The binder covers a patch of helices and loops on a rhodanese-related sulfurtransferase from Campylobacterales, where aromatic and aliphatic side chains lie beside polar and charged ones. The binder is a nanobody, and both chains are numbered sequentially, not by an antibody scheme. All structures and outcomes described here are computed predictions, untested by experiment.

Target sequence: MNAYPTKDLFREKRKLPIIDIRTEQEWIQTGILEKSHTITFFDEMGNYNIESFLAELHGIIGKGKDNEFMLICRTGSRTGQIANYLAQSGYKPINLAGGIHYVLAQKSYEIVPYKK

Starting binder sequence: QVQLVESGGGLVQAGGSLRLSCAASGSSSRVIYMGWYRQAPGKQREVVATSNEGGSTKYADSVKGRFTISRDNDKNTVDLQMNNLKPEDTADYYCRAQVPSPGRLMDSYWGQGTQVTVSS

The predicted pose of the binder on its target:
Amino acid sequence: MNAYPTKDLFREKRKLPIIDIRTEQEWIQTGILEKSHTITFFDEMGNYNIESFLAELHGIIGKGKDNEFMLICRTGSRTGQIANYLAQSGYKPINLAGGIHYVLAQKSYEIVPYKK
Amino acid sequence: QVQLVESGGGLVQAGGSLRLSCAASGSSSRVIYMGWYRQAPGKQREVVATSNEGGSTKYADSVKGRFTISRDNDKNTVDLQMNNLKPEDTADYYCRAQVPSPGRLMDSYWGQGTQVTVSS
């Protein structure tokens, strides 16, 4: 499912976890959405490991696939691919269309500094 | 089908500089990842420098401080500025790009390579 990260969306979905799949350098450069979970999917070389990502995801949403969660990246392109892939496996991702770029432009959610 | 064309290789004296360029063509999708790899004769291909569309970079330890990767997201180009070149930098240099794929997460493409020779 794709949804623009508007103020109304964040209010309606306020209990859902937000997963930021970017790299640490990107989190440092822009900050992150408040209370978001930082779990890199594609490393700096573009490599990924589905099993490792799912293990971290399950730490957030549990091992079941029925709990919704939001995915965010820079513009929604990476997370659009990830969301489609996970949905085919029975997960309930919400891709934040336009990504953190949209959130920054619209000021729709609190951005906080990334702390290691 | 994405095509990658490298340029800028050649022969240079130790301590010199070269600038490699790679242009991606034929893609209607945003290129997410671009990077440079190299392969010396008889050795495995290794990463030199990578950049994603958000400006996240990684360098091999052997080139940090000497090489700089930069990219132009509008032109789908990636450059590698190589300063203070050493004979051990001699290799074929390959450009790599990753783009979104409708049946997979990403598709990966490689250029044909450009030779860099550093003489002492």
């Amino acid at each position: 499912m794709n949804a623009y990260p508007t103020k109304d969306l964040f209010r309606e979905k306020r209990k859902l976890p937000i997963i930021d799949i970017r790299t640490e350098q990107e989190w440092i450069q822009t900050g992150i959405l408040e209370k978001s979970h930082t779990i890199t999917f594609f490393d700096e070389m573009g490599n990924y490991n589905i099993e490792s990502f799912l293990a971290e995801l399950h730490g957030i949403i549990g091992k079941g696939k029925d709990n919704e969660f939001m995915l965010i990246c820079r513009t929604g392109s990476r997370t659009g691919q990830i969301a489609n892939y996970l949905a085919q496996s029975g997960y309930k991702p919400i891709n934040l269309a336009g990504g953190i770029h949209y959130v920054l432009a619209q000021k729709s959610y609190e951005i906080v500094p990334y702390k290691k | 089908q994405v095509q990658l064309v490298e340029s800028g290789g050649g022969l240079v004296q130790a301590g010199g500089s070269l600038r490699l360029s790679c242009a991606a063509s034929g893609s209607s999708s945003r290129v997410i990842y671009m990077g440079w790899y190299r392969q010396a004769p008889g050795k495995q291909r290794e990463v030199v420098a990578t950049s994603n569309e958000g400006g996240s970079t990684k360098y091999a330890d052997s080139v940090k401080g000497r090489f700089t990767i930069s990219r132009d997201n509008d032109k789908n180009t990636v450059d590698l500025q190589m300063n203070n070149l050493k004979p051990e930098d001699t290799a074929d240099y390959y450009c790599r790009a990753q783009v979104p794929s409708p049946g997979r997460l990403m598709d990966s493409y490689w250029g044909q390579g450009t030779q860099v020779t550093v003489s002492s």

At the start, the binder's CDR1 residue Y33 rests on the target loop from D43 to G46. CDR2 hydrogen bonds to target T23, Q25 and E26, while CDR3 reaches target F41, F42, Y48, Q81 and Y85. Each design is made from, and compared with, the best one so far, called the parent sequence.

Binding to the target is first examined for the Y33F variant, and the predicted result is a gain over the parent sequence. The tyrosine hydrogen bonds to the backbone of target D43 and touches E44, M45 and G46. Phenylalanine gives up that bond and lies against F42 and G46, which suggests that nonpolar contact can compensate for the lost hydroxyl. Y33F is carried forward.

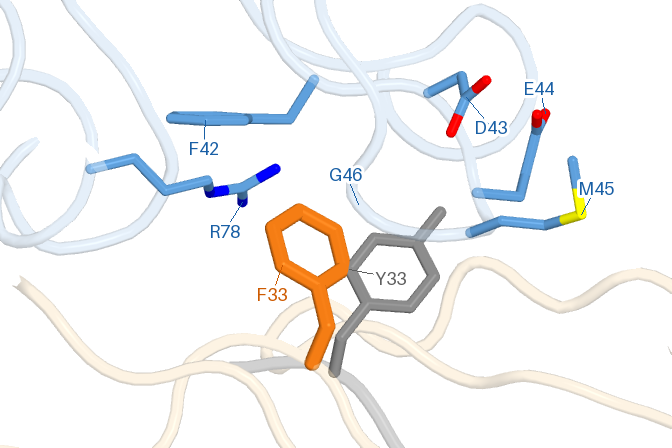
Y33F beside target F42 and D43 to G46, with the old side chain gray, the new one orange and target residues blue. The close-ups each come from a single predicted structure, whose polar contacts are dashed; the description keeps to bonds found in a majority of the models.

With K58Y and M106F, the predicted affinity for the target rises. In CDR2, Y58 touches target E44, whereas the lysine touches both E44 and M45. In CDR3, methionine reaches only target F42, but F106 fits among F41, F42, Y48, Q81 and I82, and its backbone hydrogen bonds to Y48. Filling this largely hydrophobic pocket is a plausible source of the gain, although neither mutation is tested alone. Both are kept.

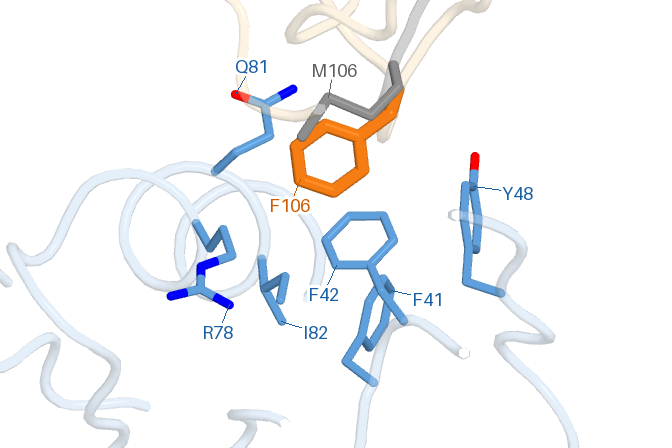
M106F among target F41, F42, Y48, Q81 and I82.

If F33N, G55N and T57R are made, binding is expected to be better. N33 retains contact with target G46 but not M45. In CDR2, glycine 55 only grazes the target, whereas asparagine hydrogen bonds to the Q25 backbone and meets Q29. R57 preserves a main-chain bond to target Q25. The added CDR2 contacts may outweigh the loss of the ring, and all three mutations enter the parent sequence.

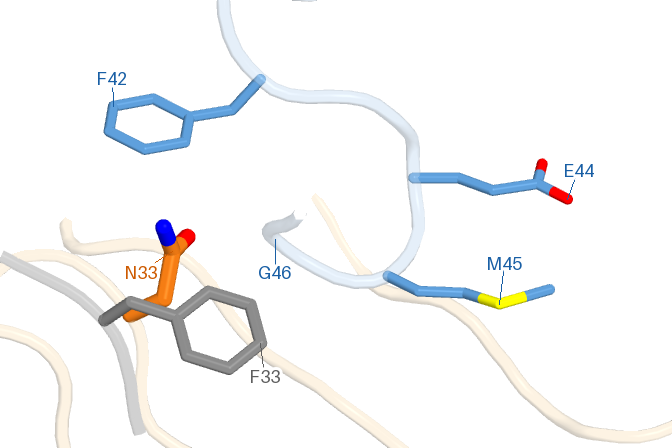
F33N beside target F42, E44, M45 and G46.

The S56D mutant looks, in the model, like a large step backward. The serine in CDR2 hydrogen bonds to target T23 and sits against Q25. Aspartate trades these contacts for a salt bridge with target R74, but brings its negative charge close to E26. Binder T50 also loses its hold on target E44 and M45. Repulsion and lost hydrogen bonds probably cost more than the salt bridge returns, and S56 stays.

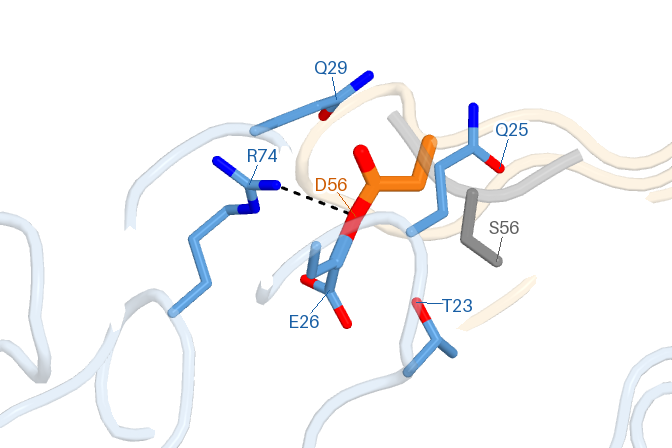
S56D near target T23, Q25, E26 and R74.

According to the structural model, S28I with N33F decreases binding. Position 28 in CDR1 makes no consistent target contact with either side chain. F33 adds target M45 to its G46 contact, while binder Q98 loses touch with target F42. These small shifts do not clearly explain the decline, and neither mutation is kept.

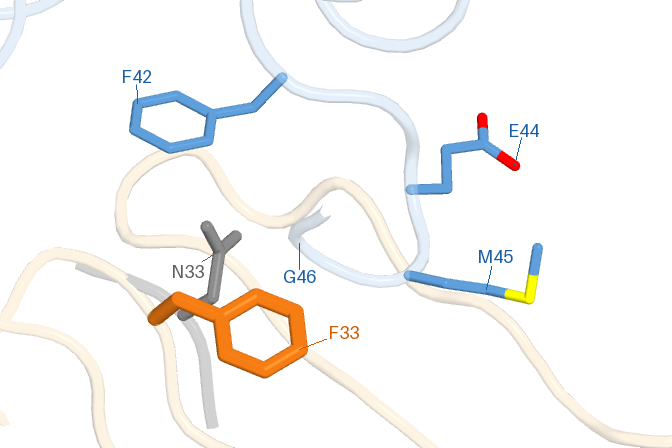
N33F next to target F42, M45 and G46.

When G54S and Q98E are applied, predicted binding weakens greatly. In the parent sequence, Q98 of CDR3 lies against target F42 and hydrogen bonds to the G46 backbone, while G54 of CDR2 skims target E26 and R74. The variant docks differently, with S54 bonded to target N47 and E98 scarcely reaching Y48 and I50. A charge beside F42 or the loss of glycine's flexibility could disfavor the original fit. The pair is discarded.

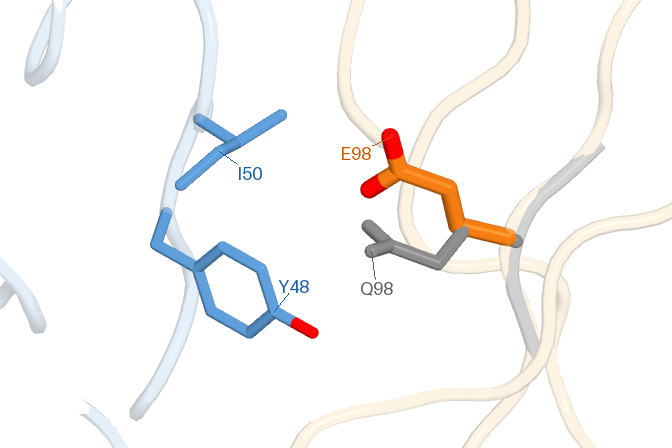
Q98E near target Y48 and I50, with the old binder superimposed on the new pose.

For the variant carrying G54H and R104H, the computed result is a loss of binding relative to the parent sequence. H54 gains contact with target R74 and a hydrogen bond to T75, and H104 in CDR3 keeps the main-chain bond to target Q81. However, the salt bridge between binder E53 and target R78 disappears, so the histidine at 54 may gain its contacts at a neighbor's expense. Both mutations are dropped.

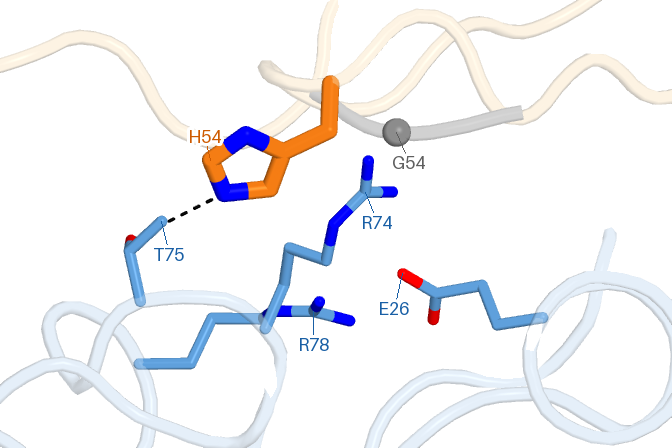
G54H with target E26, R74, T75 and R78.

With E53Q and L105N, predicted affinity falls sharply. In the parent sequence, E53 in CDR2 pairs with target R78, and L105 in CDR3 nestles among target F41, Y48, I50, I82 and Y85. The variant cannot be placed reliably, so its contacts are unknown. Neutralizing the glutamate and putting an amide into a hydrophobic cluster could each be costly. The parent sequence stands.

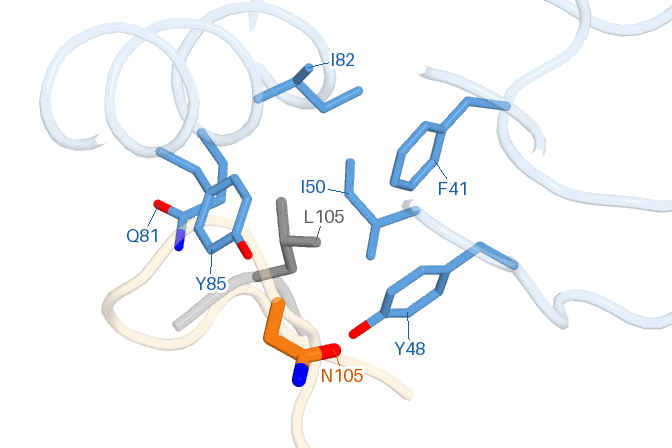
L105N among target F41, Y48, I50, I82 and Y85, with the variant overlaid on the earlier design's pose.

If E53D and N55H are made, binding is expected to be much poorer. The shorter D53 still pairs with target R78 and adds hydrogen bonds to T75. H55 lies against target R74, giving up the asparagine's contacts with Q25 and Q29, and binder T50 separates from target E44 and M45. Keeping the salt bridge is apparently not enough when other CDR2 contacts are lost. Neither mutation is retained.

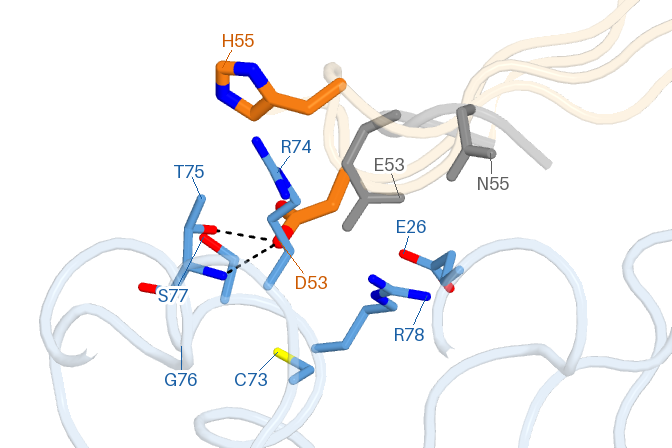
E53D and N55H beside target E26, R74, T75 and R78.

The F106Y mutant looks like a major setback for predicted binding. Phenylalanine occupies the pocket formed by target F41, F42, Y48, Q81 and I82, and adding one hydroxyl leaves the binder without a dependable docking arrangement. The pocket probably lacks either room for that group or a hydrogen bond partner to offset its removal from water. F106 remains.

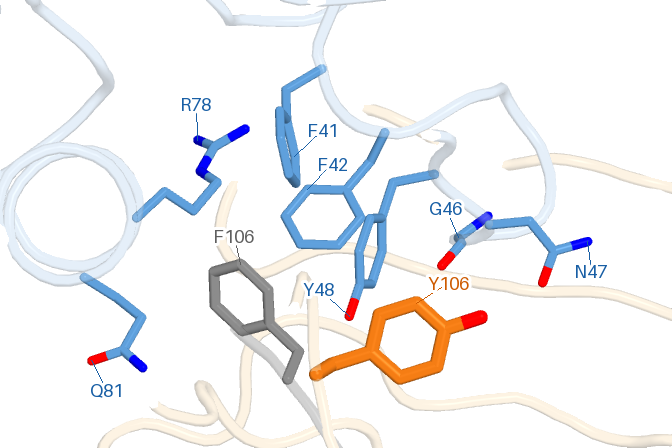
F106Y near target F41, F42, Y48 and Q81, with the variant placed on the earlier design's pose.

According to the model, E53T with R96Y greatly decreases binding. The mutations remove the salt bridge from E53 to target R78 and the hydrogen bond from R96, in CDR3, to the target M45 backbone. The binder adopts another pose, in which T53 bonds to target N47 and Y96 just brushes E51. Either lost interaction may help orient the binder, and the design is set aside.

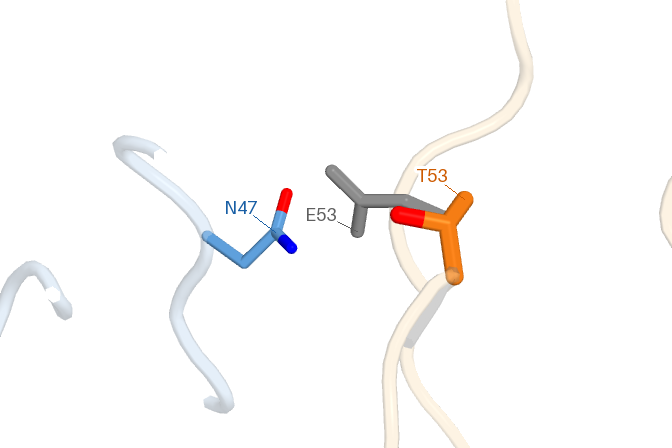
E53T and target N47, with the old binder superimposed on the new pose.

When G54E and R96K are applied, the modelled hold on the target weakens markedly. E54 hydrogen bonds to target T75 and pairs with R78, but it approaches the like-charged E26, and binder E53 loses its own bridge to R78. K96 lacks arginine's bond to the target M45 backbone and hardly reaches N47. One salt bridge thus seems merely to replace another, with repulsion added. The parent sequence is unchanged.

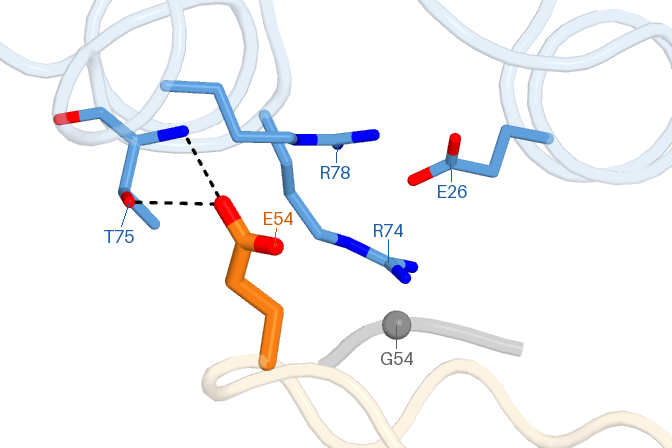
G54E among target E26, R74, T75 and R78.

Binding is next examined for L105E, and the prediction is a large loss relative to the parent sequence. Leucine contacts target F41, Y48, I50, I82 and Y85, whereas glutamate yields no trustworthy model of the complex. Burying a carboxylate among these side chains is probably too costly, a reading consistent with the design containing the polar L105N. Leucine is retained.

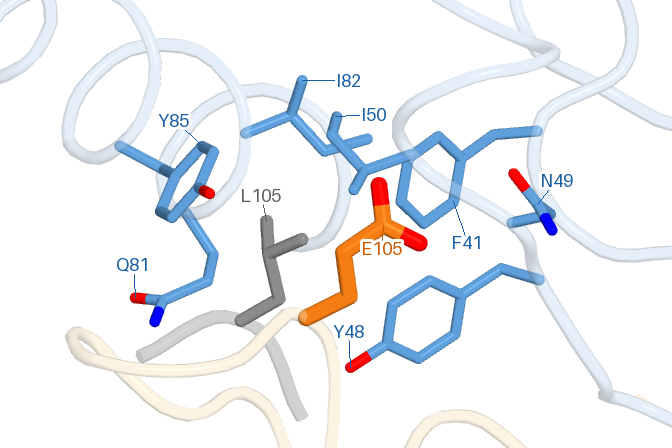
L105E beside target F41, Y48, I50, I82 and Y85, with the variant overlaid on the earlier design's pose.

With N33Y and Y58F, the expected affinity falls. Y33 touches target M45 as well as G46, F58 keeps the tyrosine's contacts with target E44 and M45, and the backbone of binder N55 gains a hydrogen bond to target Q29. The contacts do not account for the loss, and neither mutation is carried forward.

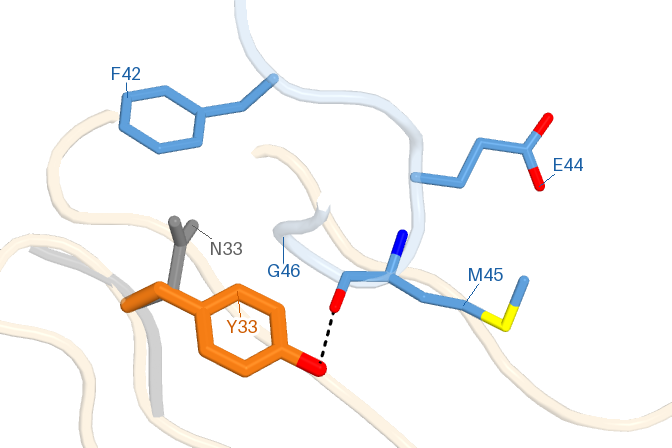
N33Y alongside target F42, E44, M45 and G46.

If T50D and F106Y are made, binding is predicted to be far poorer. In the parent sequence, T50 of CDR2 hydrogen bonds to the target E44 backbone and lies against M45, while F106 fills its largely hydrophobic pocket. No reliable placement emerges for the variant, so its contacts are unknown. Aspartate might be repelled by target E44, but F106Y alone already causes a large loss, which leaves the effect of T50D unresolved. Both mutations are discarded.

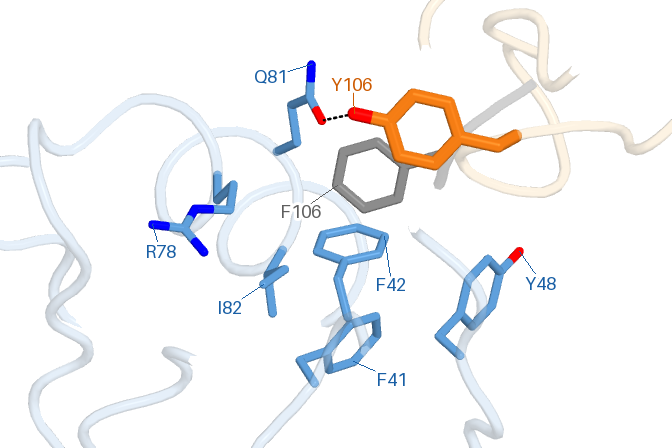
F106Y with target F41, F42, Y48, Q81 and I82.

The mutant carrying N33W and Q98I looks like an improvement in predicted binding. Where asparagine touches only target G46, tryptophan spreads across T23, F42, E44, M45 and G46 and hydrogen bonds to the E44 backbone. I98 rests on target G46, giving up glutamine's hydrogen bond there and its F42 contact, while binder R96 switches its bond from target M45 to N47. The indole offers both a broad surface and a hydrogen bond donor, which may explain the gain, though its effect cannot be separated from that of Q98I. Both are kept.

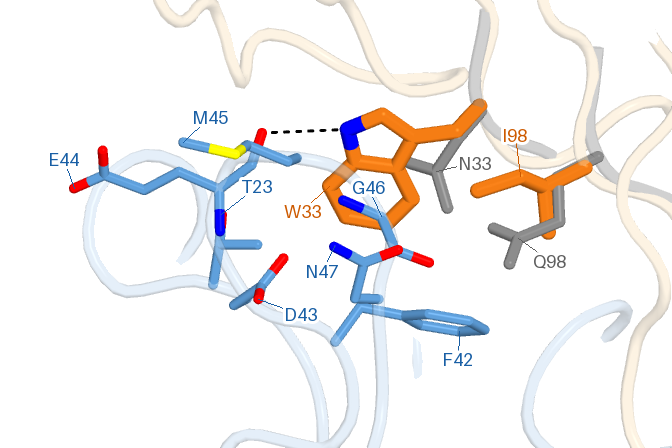
N33W and Q98I with target T23 and F42 to N47.

This design is the best overall, and it is predicted to bind far better than the starting sequence, with a confidently modelled interface. It differs from the start by Y33W, G55N, T57R, K58Y, Q98I and M106F.

Final binder sequence: QVQLVESGGGLVQAGGSLRLSCAASGSSSRVIWMGWYRQAPGKQREVVATSNEGNSRYYADSVKGRFTISRDNDKNTVDLQMNNLKPEDTADYYCRAIVPSPGRLFDSYWGQGTQVTVSS

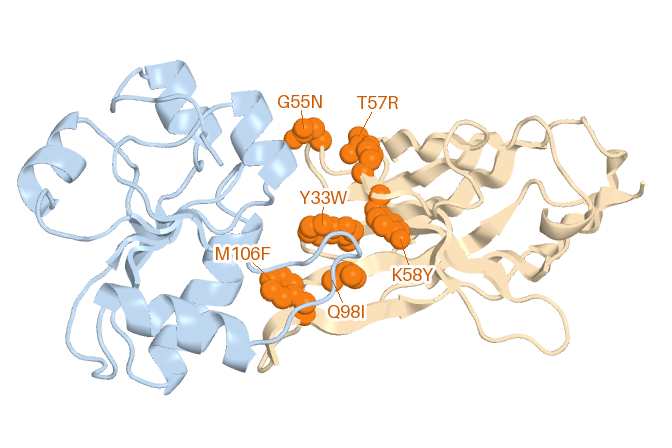
The whole final complex, with the target pale blue, the binder pale orange and side chains that differ from the start as orange spheres.

The predictions favor a binder that places nonpolar side chains, leucine at 105 and phenylalanine at 106, against the target surface formed by F41, F42, Y48, I50, I82 and Y85. Over the target loop from E44 to G46, they favor tryptophan at binder position 33 together with isoleucine at 98, supported by T50, Y58 and R96. An aromatic ring at 33 is no guarantee, since designs that replace asparagine with phenylalanine or tyrosine, each alongside another mutation, fare worse.

In CDR2, the preferred pattern is polar: glutamate at 53 to pair with target R78, glycine at 54, asparagine at 55 for the target Q25 backbone, and serine at 56 for target T23. The predictions argue against polar or charged residues at 105, a ring hydroxyl at 106, acidic residues at 54 or 56 near target E26, and new CDR2 contacts that displace existing ones.